# Mutating an antibody against a recombinase catalytic domain

A methionine flanked by an aspartate and an arginine sits on a helix of the target, offering a flexible, nonpolar side chain between opposite charges. The target is a resolvase/invertase-type recombinase catalytic domain-containing protein from Pedobacter, and the binder is an antibody Fv.

Target sequence: MKEEGKGLLAVGYARIGRSGDMRDLDRQAEQIYNFCQKHGIKLNLVLSEQGERGMSWKILEDILKESNRRLDMVVVAEMGNLSRDVGWLLLKQAEFESRYGVELISVRGSQLSVDKNGEMRMG

Starting design: VH: QVQLVQSGAEVKKPGASVKLSCKASGFTYSFDFISWVRQAPGQGLEWMGEINLERGKTNYAQKFQGRVTITADTSTSTAYMELSSLRSEDTAVYYCARAFAIIIYIPPSTYFGIIDSWGQGTLVTVSS VL: DIQMTQSPSSLSASVGDKVTITCHASQGIYKFLAWYQQKPGKAPKPLIYAASNLHSGVPSRFSGGGSGADYTLTISSLQPEDFATYYCQQYYNPTLTFGQGTKVEIK

Modelled complex:
């Protein structure tokens, strides 16, 4: 079941509007998976949601509370998939980091780069 | 608003097949699955499999693999379940139910979750 | 497949009693567990998702808990309408499975 490892551990979250198309969820999940594969991040699972943040968002919160800092990241394809409210997003990013030690990131807004000191950073 | 209306009771002989229908309404079509769950008299619930109404992709319980076929007609929002080679132990109430996808396993994408809305049930009696 | 085992298979209780039902999974299921209530001749009704979250309209006397492989459903003060059979169900993997059920009867 669970493997011991040193890589980062992630949970994905994919969401479409109430009238959205499941192909959009497929696309989000594939983007999240490909991002994690490219960067050596272990993706545990992707939660799916249609409409308002509801059951799957609540499950995500439960995972965060129970992770005991074993989870490193929550990954979405785009921050817009989570919310259009920038203020809310900034508060959630801060909450995830300060309360759970978890980075909330998006595939579209992120890239790994190497600075002049050879250190990896997210863009 | 989600409603599932099932076809009427059936009486079958051993060795026959049965095909049940489940007409769904009020679904948001891309996200919804129809699950089939049966319950023998005095017994518990047994999940048989599911189908995504829009994409037609199925997922079957291993116990029923090879005997069950679940199909859908998106133009009428109707799912069907066919069970072949009937035996007396297949006597049960067969429910269709809306499954609400919570998890995506990937790759390839496989959706599954909880069951939240149930049809009225269809009694299938298999007797000689 | 993940096997789900409920305990007890049945119990007798009086109105007002606290009732606890347990559900054991054959492996850890990480709180991907639902509870259902079924009355005779009726389809099951969802009670709880993700081990501890009440579905809309479910009375607050119902609660769920547990983690790993071991989960509970608690009715804090049993009411006449709560006499029913209760099922747990895992949705941690694509082959969904139910517990065998726990019948709660009036004493």
């Amino acid at each position: 079941m669970k493997e011991e490892g040193k890589g980062l551990l992630a949970v994905g979250y994919a969401r479409i509007g109430r009238s959205g198309d499941m192909r959009d969820l497929d696309r989000q999940a594939e983007q999240i998976y490909n991002f994690c594969q490219k960067h050596g991040i272990k993706l545990n699972l992707v939660l799916s949601e249609q409409g308002e943040r509801g059951m799957s968002w609540k499950i995500l919160e439960d995972i965060l509370k129970e992770s005991n800092r074993r989870l490193d990241m929550v990954v979405v394809a785009e921050m817009g998939n989570l919310s259009r409210d920038v203020g809310w997003l900034l508060l959630k990013q801060a909450e995830f980091e300060s309360r759970y030690g978890v980075e909330l990131i998006s595939v579209r807004g992120s890239q790994l780069s190497v600075d002049k000191n050879g250190e990896m950073r997210m863009g | 608003q989600v409603q599932l209306v099932q076809s009427g009771a059936e009486v079958k002989k051993p060795g026959a097949s049965v095909k049940l229908s489940c007409k769904a309404s009020g679904f948001t079509y891309s996200f919804d699955f129809i699950s089939w769950v049966r319950q023998a008299p005095g017994q518990g619930l047994e999940w048989m499999g599911e189908i995504n109404l829009e994409r037609g992709k199925t997922n079957y319980a291993q116990k029923f693999q090879g005997r069950v076929t679940i199909t859908a007609d998106t133009s009428t929002s109707t799912a069907y379940m066919e069970l072949s080679s009937l035996r007396s132990e297949d006597t049960a109430v067969y429910y269709c139910a809306r499954a609400f996808a919570i998890i995506i396993y990937i790759p390839p994408s496989t959706y599954f979750g909880i069951i939240d809305s149930w049809g009225q049930g269809t009694l299938v009696t298999v007797s000689s | 497949d993940i096997q789900m085992t409920q305990s007890p298979s049945s119990l007798s209780a009086s109105v007002g009693d606290k009732v606890t039902i347990t559900c054991h999974a054959s492996q850890g299921i990480y709180k991907f567990l639902a509870w259902y209530q079924q009355k005779p001749g009726k389809a099951p009704k969802p009670l709880i998702y993700a081990a501890s979250n009440l579905h809309s309209g479910v009375p607050s006397r119902f609660s769920g808990g547990g983690s790993g492989a071991d989960y509970t459903l608690t009715i804090s003060s049993l009411q006449p309408e709560d006499f029913a059979t209760y099922y747990c169900q895992q949705y941690y993997n694509p082959t969904l499975t139910f517990g065998q059920g726990t019948k709660v009867e009036i004493k």

Binder residues carry H: or L: for the heavy or light chain and are numbered sequentially along each; target residues have no prefix. All structures and effects on binding are computational judgments, not measurements. Each round mutates the template, the best design so far.

## Round 1: H:I104F/L:G28A/L:H55F

The starting design receives H:I104F/L:G28A/L:H55F, and the predicted outcome is a steep decline in binding. In the template, H:I104 of CDR-H3 lies against A29, V46 and S48 and pairs its backbone with V46, while both light-chain positions are peripheral. The variant cannot be placed reliably, so crowding by the larger phenylalanine at H:104 is only a possibility.

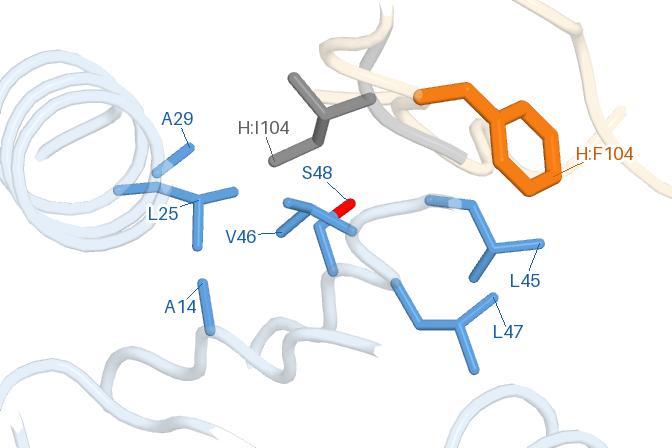
H:I104F near A29, V46 and S48, with the old side chain gray, the new one orange and target residues blue. The close-ups each come from a single predicted structure, whose polar contacts are dashed; a bond that most other predictions lack is treated as absent in the text.

## Round 2: H:I104K/L:Y30L/L:K31R/L:Y49V

H:I104K/L:Y30L/L:K31R/L:Y49V brings a large predicted loss in complex formation. No dependable pose emerges. Lysine would put a charge in the largely nonpolar surroundings of H:I104, but the mutations also alter the L:K31 salt bridge to E66 and remove the framework L:Y49 ring from M55.

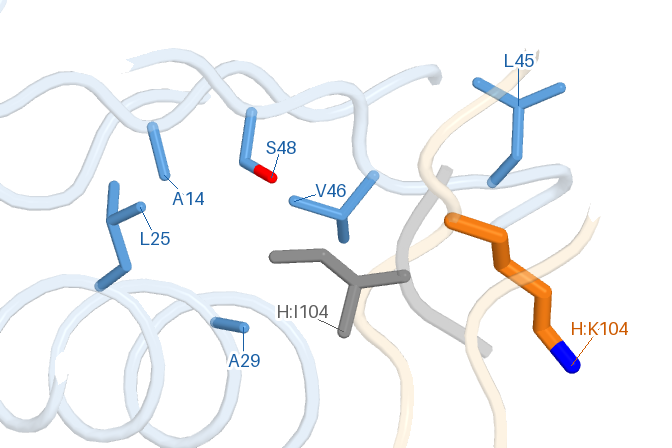
H:I104K among target residues L25, A29 and V46.

## Round 3: H:S30F/H:I102S/L:Y49I/L:H55V

The H:S30F/H:I102S/L:Y49I/L:H55V variant looks, in prediction, like a far worse binder than the template. H:I102 normally covers M55 and I59 while its backbone pairs with S48, and L:Y49 also meets M55. Shrinking both may strip this hydrophobic patch of its cover, although the variant's placement is too uncertain to tell.

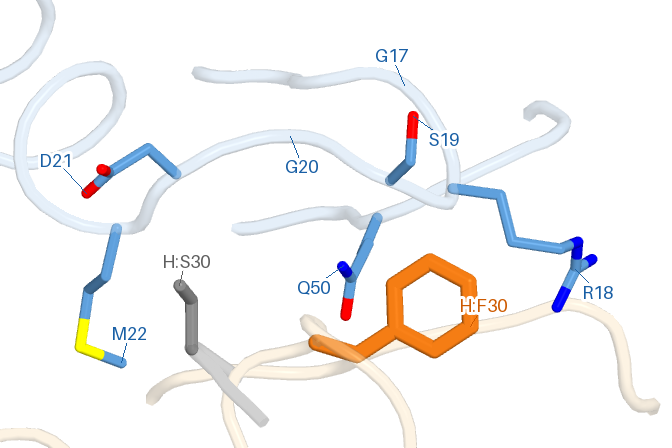
H:S30F overlaid on the template's pose, near G20, D21 and M22.

## Round 4: H:S30G/H:F31S/H:R55F/L:Q27E

With H:S30G/H:F31S/H:R55F/L:Q27E, predicted binding goes up, and this variant becomes the template. In CDR-H1, phenylalanine packing against L25, E49 and Q50 gives way to hydrogen bonds from H:G30 and H:S31 to Q50, and H:Y29 gains contact with R18. In CDR-H2, H:F55 trades a salt bridge with D26 for packing against M22 and R23. L:E27 stays off the interface. Smaller residues may let CDR-H1 settle closer, but no mutation is isolated as the cause.

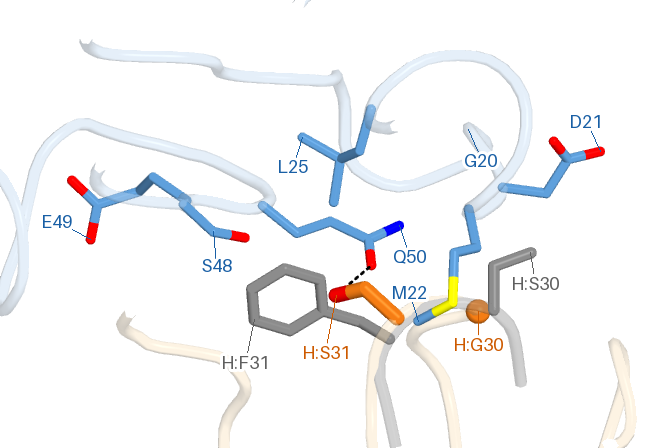
H:S30G/H:F31S beside target residues M22, E49 and Q50.

## Round 5: H:F100L/H:A101Y/L:Y49A

H:F100L/H:A101Y/L:Y49A appears highly detrimental to modelled binding. It removes two aromatic rings from M55 and adds bulk where the H:A101 backbone bonds to S48. Either change could explain why no convincing complex is found.

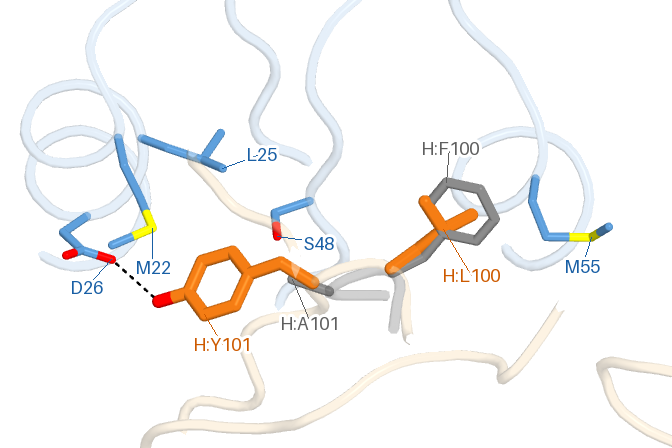
H:F100L/H:A101Y with target residues S48 and M55.

## Round 6: H:I102M/H:P107V/L:F32Y/L:Y49G

Assessed against the template, H:I102M/H:P107V/L:F32Y/L:Y49G is predicted to bind far worse. All four original residues make nonpolar contacts: H:I102 with M55, H:P107 with Y33, L:F32 with L45, L47 and I59, and L:Y49 with M55 and I59. Without a trustworthy pose, their contributions cannot be separated.

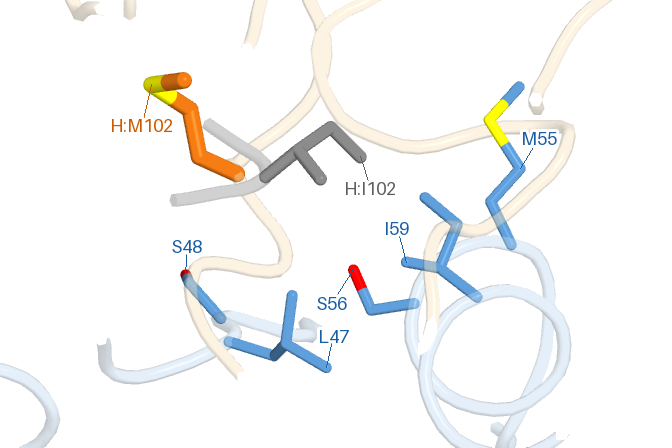
H:I102M superimposed on the template's pose, near S48, M55 and I59.

## Round 7: H:G30I/H:F33M/H:K57N/H:S109P

The template receives H:G30I/H:F33M/H:K57N/H:S109P, and computed binding declines sharply. H:I30 keeps the backbone bond to Q50 and reaches M22, but H:M33 and H:N57 both lose that methionine. H:P109 replaces a hydrogen bond to D26 with packing against D26 and E30. The new contacts apparently do not repay the losses.

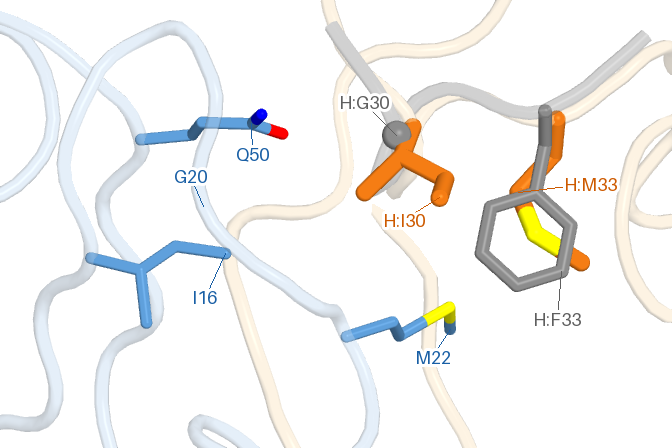
H:G30I/H:F33M around target residues M22 and Q50.

## Round 8: H:F55K/H:P107R/L:F32I/L:A50R

For H:F55K/H:P107R/L:F32I/L:A50R, the expected consequence is a large loss of binding. Salt bridges form from H:R107 to E30 and from L:R50 to D62. However, H:K55 loses R23, L:I32 loses L45 and L47, and the CDR-H1 backbone bonds to Q50 disappear. Charge pairing seems a poor substitute for that close fit.

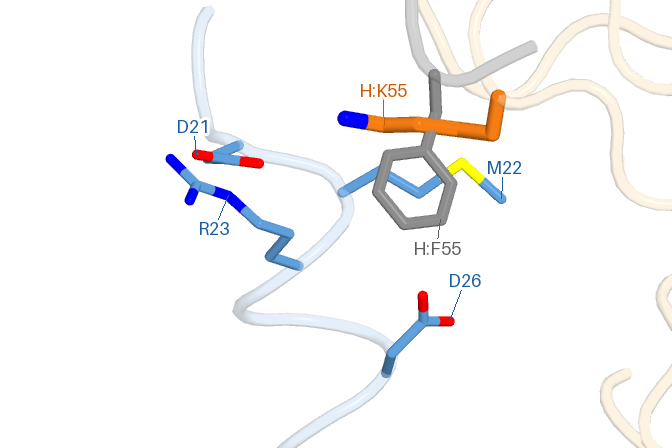
H:F55K beside D21, M22, R23 and D26.

## Round 9: H:I102Q/H:Y111R/L:N53E

As modelled, H:I102Q/H:Y111R/L:N53E looks like a much weaker binder than the template. Its pose is unresolved. Glutamine would bring polarity to M55, arginine replaces a tyrosine that touches M22 and L25 and hydrogen-bonds to D26, and glutamate could repel D62, a hydrogen-bond partner of L:N53.

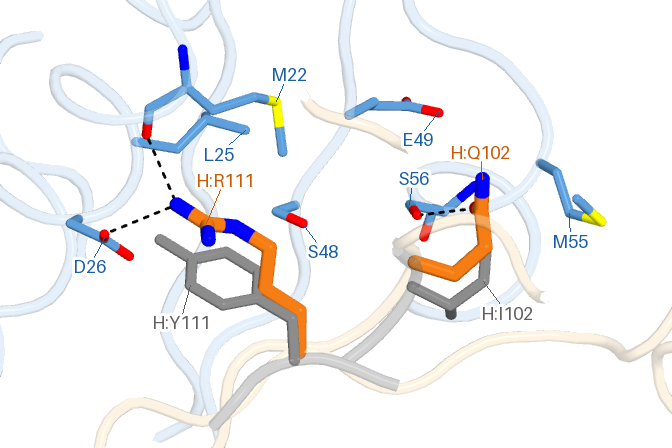
H:I102Q/H:Y111R with target residues M22, D26, S48 and M55.

## Round 10: H:N52L/L:F32L/L:N53D

When H:N52L/L:F32L/L:N53D is introduced, predicted binding goes down, though less steeply. H:L52 still meets M22, while L:L32 retains I59 but loses L45 and L47. L:D53 gains a salt bridge to K58 at the price of sitting near the like-charged D62, which suggests that a neutral amide better suits this mixed pair.

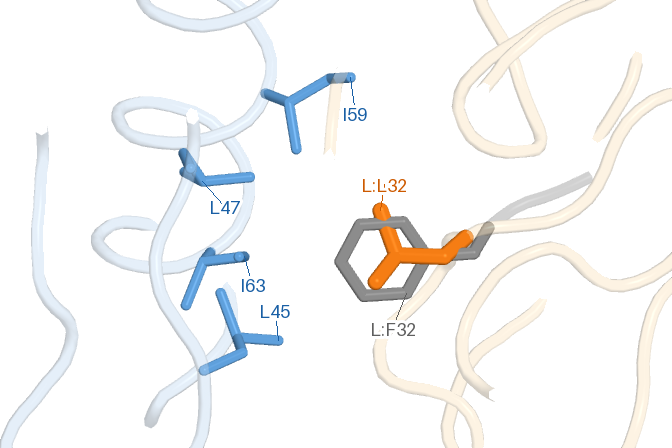
L:F32L near target residues L45, L47 and I59.

## Round 11: H:Y29D/H:N52T/L:Y49T

H:Y29D/H:N52T/L:Y49T appears severely damaging to predicted binding. In the template, H:Y29 rests against R18 and Q50, H:N52 against M22, and L:Y49 against M55 and I59. Losing two broad rings plausibly matters, but there is no reliable complex to inspect.

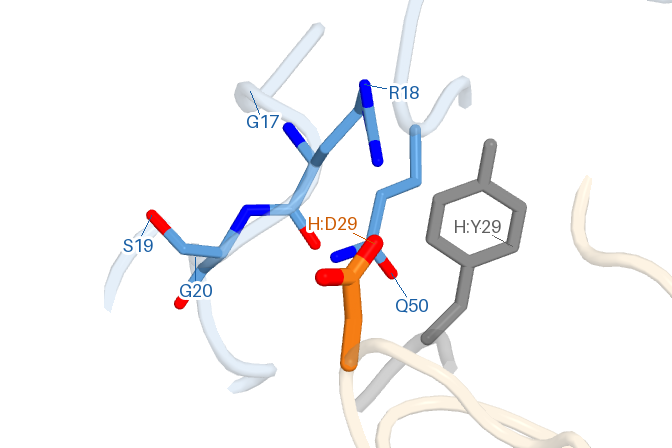
H:Y29D laid onto the template's pose, near R18 and Q50.

## Round 12: H:A101Q/H:I104T/H:Y111H

Compared with the template, H:A101Q/H:I104T/H:Y111H is judged far worse in computed binding. H:Q101 touches S48 but lacks the former backbone bond. H:T104 keeps its pairing with V46 and adds hydrogen bonds to S48, yet no longer packs against either. H:H111 holds M22 and the bond to D26 but loses L25. Added polar bonds may not compensate for reduced nonpolar surface.

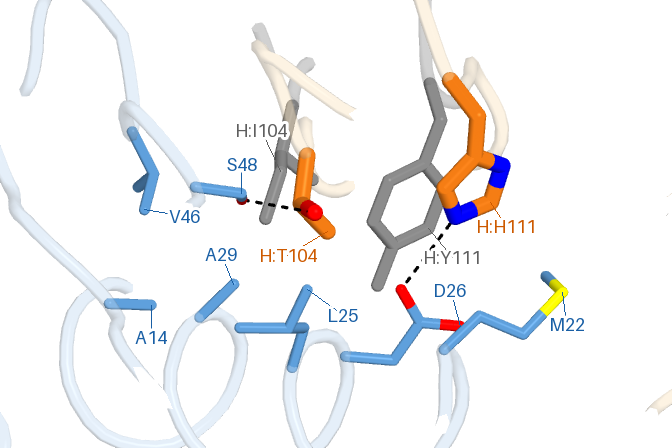
H:I104T/H:Y111H among L25, D26, V46 and S48.

## Round 13: H:E54Y/H:F55Y/H:G113T

The mutations H:E54Y/H:F55Y/H:G113T are made, and predicted binding improves, so the variant becomes the template. Where H:E54 only grazes the like-charged D21, H:Y54 spreads across D21, M22 and R23. H:Y55 keeps a ring against M22 and adds a hydrogen bond to D26, while the H:G30 backbone now pairs with that of M22. H:T113 makes no lasting contact, and CDR-H3 packing shifts. The tyrosines are the likeliest contributors, though neither is tested alone.

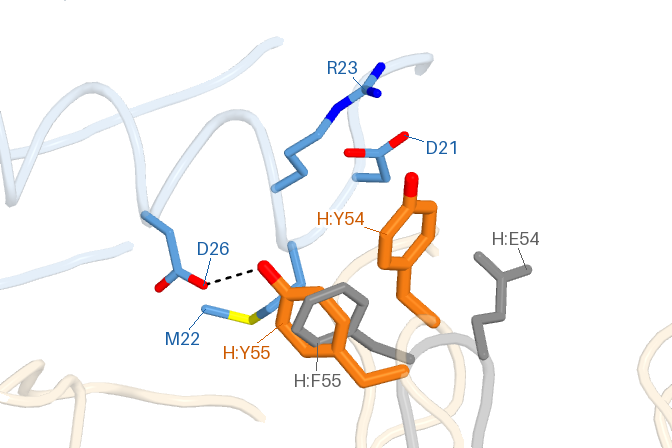
H:E54Y/H:F55Y beside D21, M22, R23 and D26.

## Round 14: H:S31G/H:Y54K/L:F32I

H:S31G/H:Y54K/L:F32I brings a large predicted loss in complex formation. H:G31 keeps only the backbone bond to Q50, while H:K54 and L:I32 make no stable contact, giving up D21 through R23 and L45 respectively. H:Y55 switches its hydrogen bond from D26 to D21. Lost aromatic packing probably contributes.

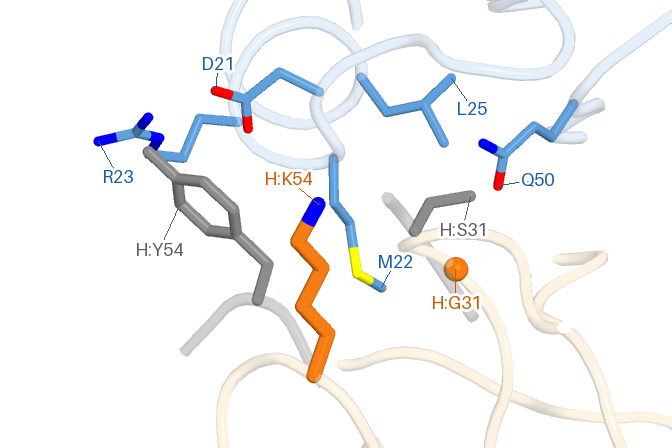
H:S31G/H:Y54K with target residues D21, M22, R23 and Q50.

## The resulting design: H:S30G/H:F31S/H:E54Y/H:R55Y/H:G113T/L:Q27E

The best design carries forward rounds 4 and 13. Its interface is confidently modelled, and it is predicted to bind far better than the start.

Final sequence: VH: QVQLVQSGAEVKKPGASVKLSCKASGFTYGSDFISWVRQAPGQGLEWMGEINLYYGKTNYAQKFQGRVTITADTSTSTAYMELSSLRSEDTAVYYCARAFAIIIYIPPSTYFTIIDSWGQGTLVTVSS VL: DIQMTQSPSSLSASVGDKVTITCHASEGIYKFLAWYQQKPGKAPKPLIYAASNLHSGVPSRFSGGGSGADYTLTISSLQPEDFATYYCQQYYNPTLTFGQGTKVEIK

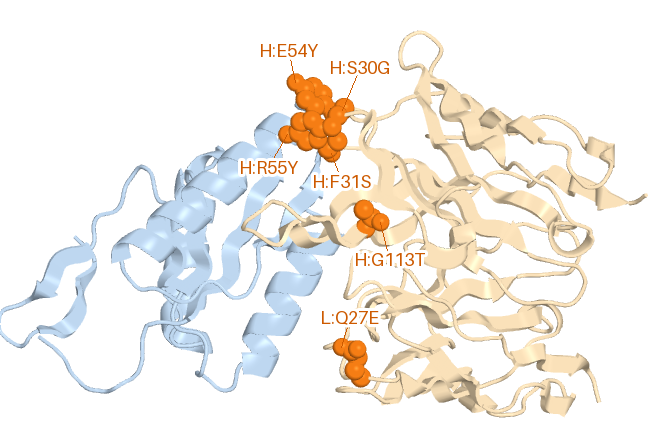
The final complex, with the target pale blue, the binder pale orange and side chains that differ from the start as orange spheres.

## What the predictions favor

Because mutations always come in groups, these preferences are inferences. The predictions favor a CDR-H3 whose backbone pairs with the target strand at V46 and S48, with a small H:A101 and isoleucines at H:102 and H:104. Nearby, H:I106 and H:P107 cover Y33. The nonpolar surface of M55, I59 and L45 suits the rings of H:F100, L:Y49 and L:F32; every variant lacking L:Y49 also lacks a reliable pose.

Around M22, the preference is for tyrosines at H:54, H:55 and H:111, the latter two also bonding to D26. Small H:G30 and H:S31 supply hydrogen bonds to M22 and Q50, with H:Y29 covering R18. At the rim, neutral L:N53 bridges K58 and D62, and L:K31 pairs with E66.

The predictions disfavor polar or bulkier replacements for the central isoleucines, the removal of aromatic rings from M55 or L45, and salt bridges gained at the expense of packing and backbone hydrogen bonds.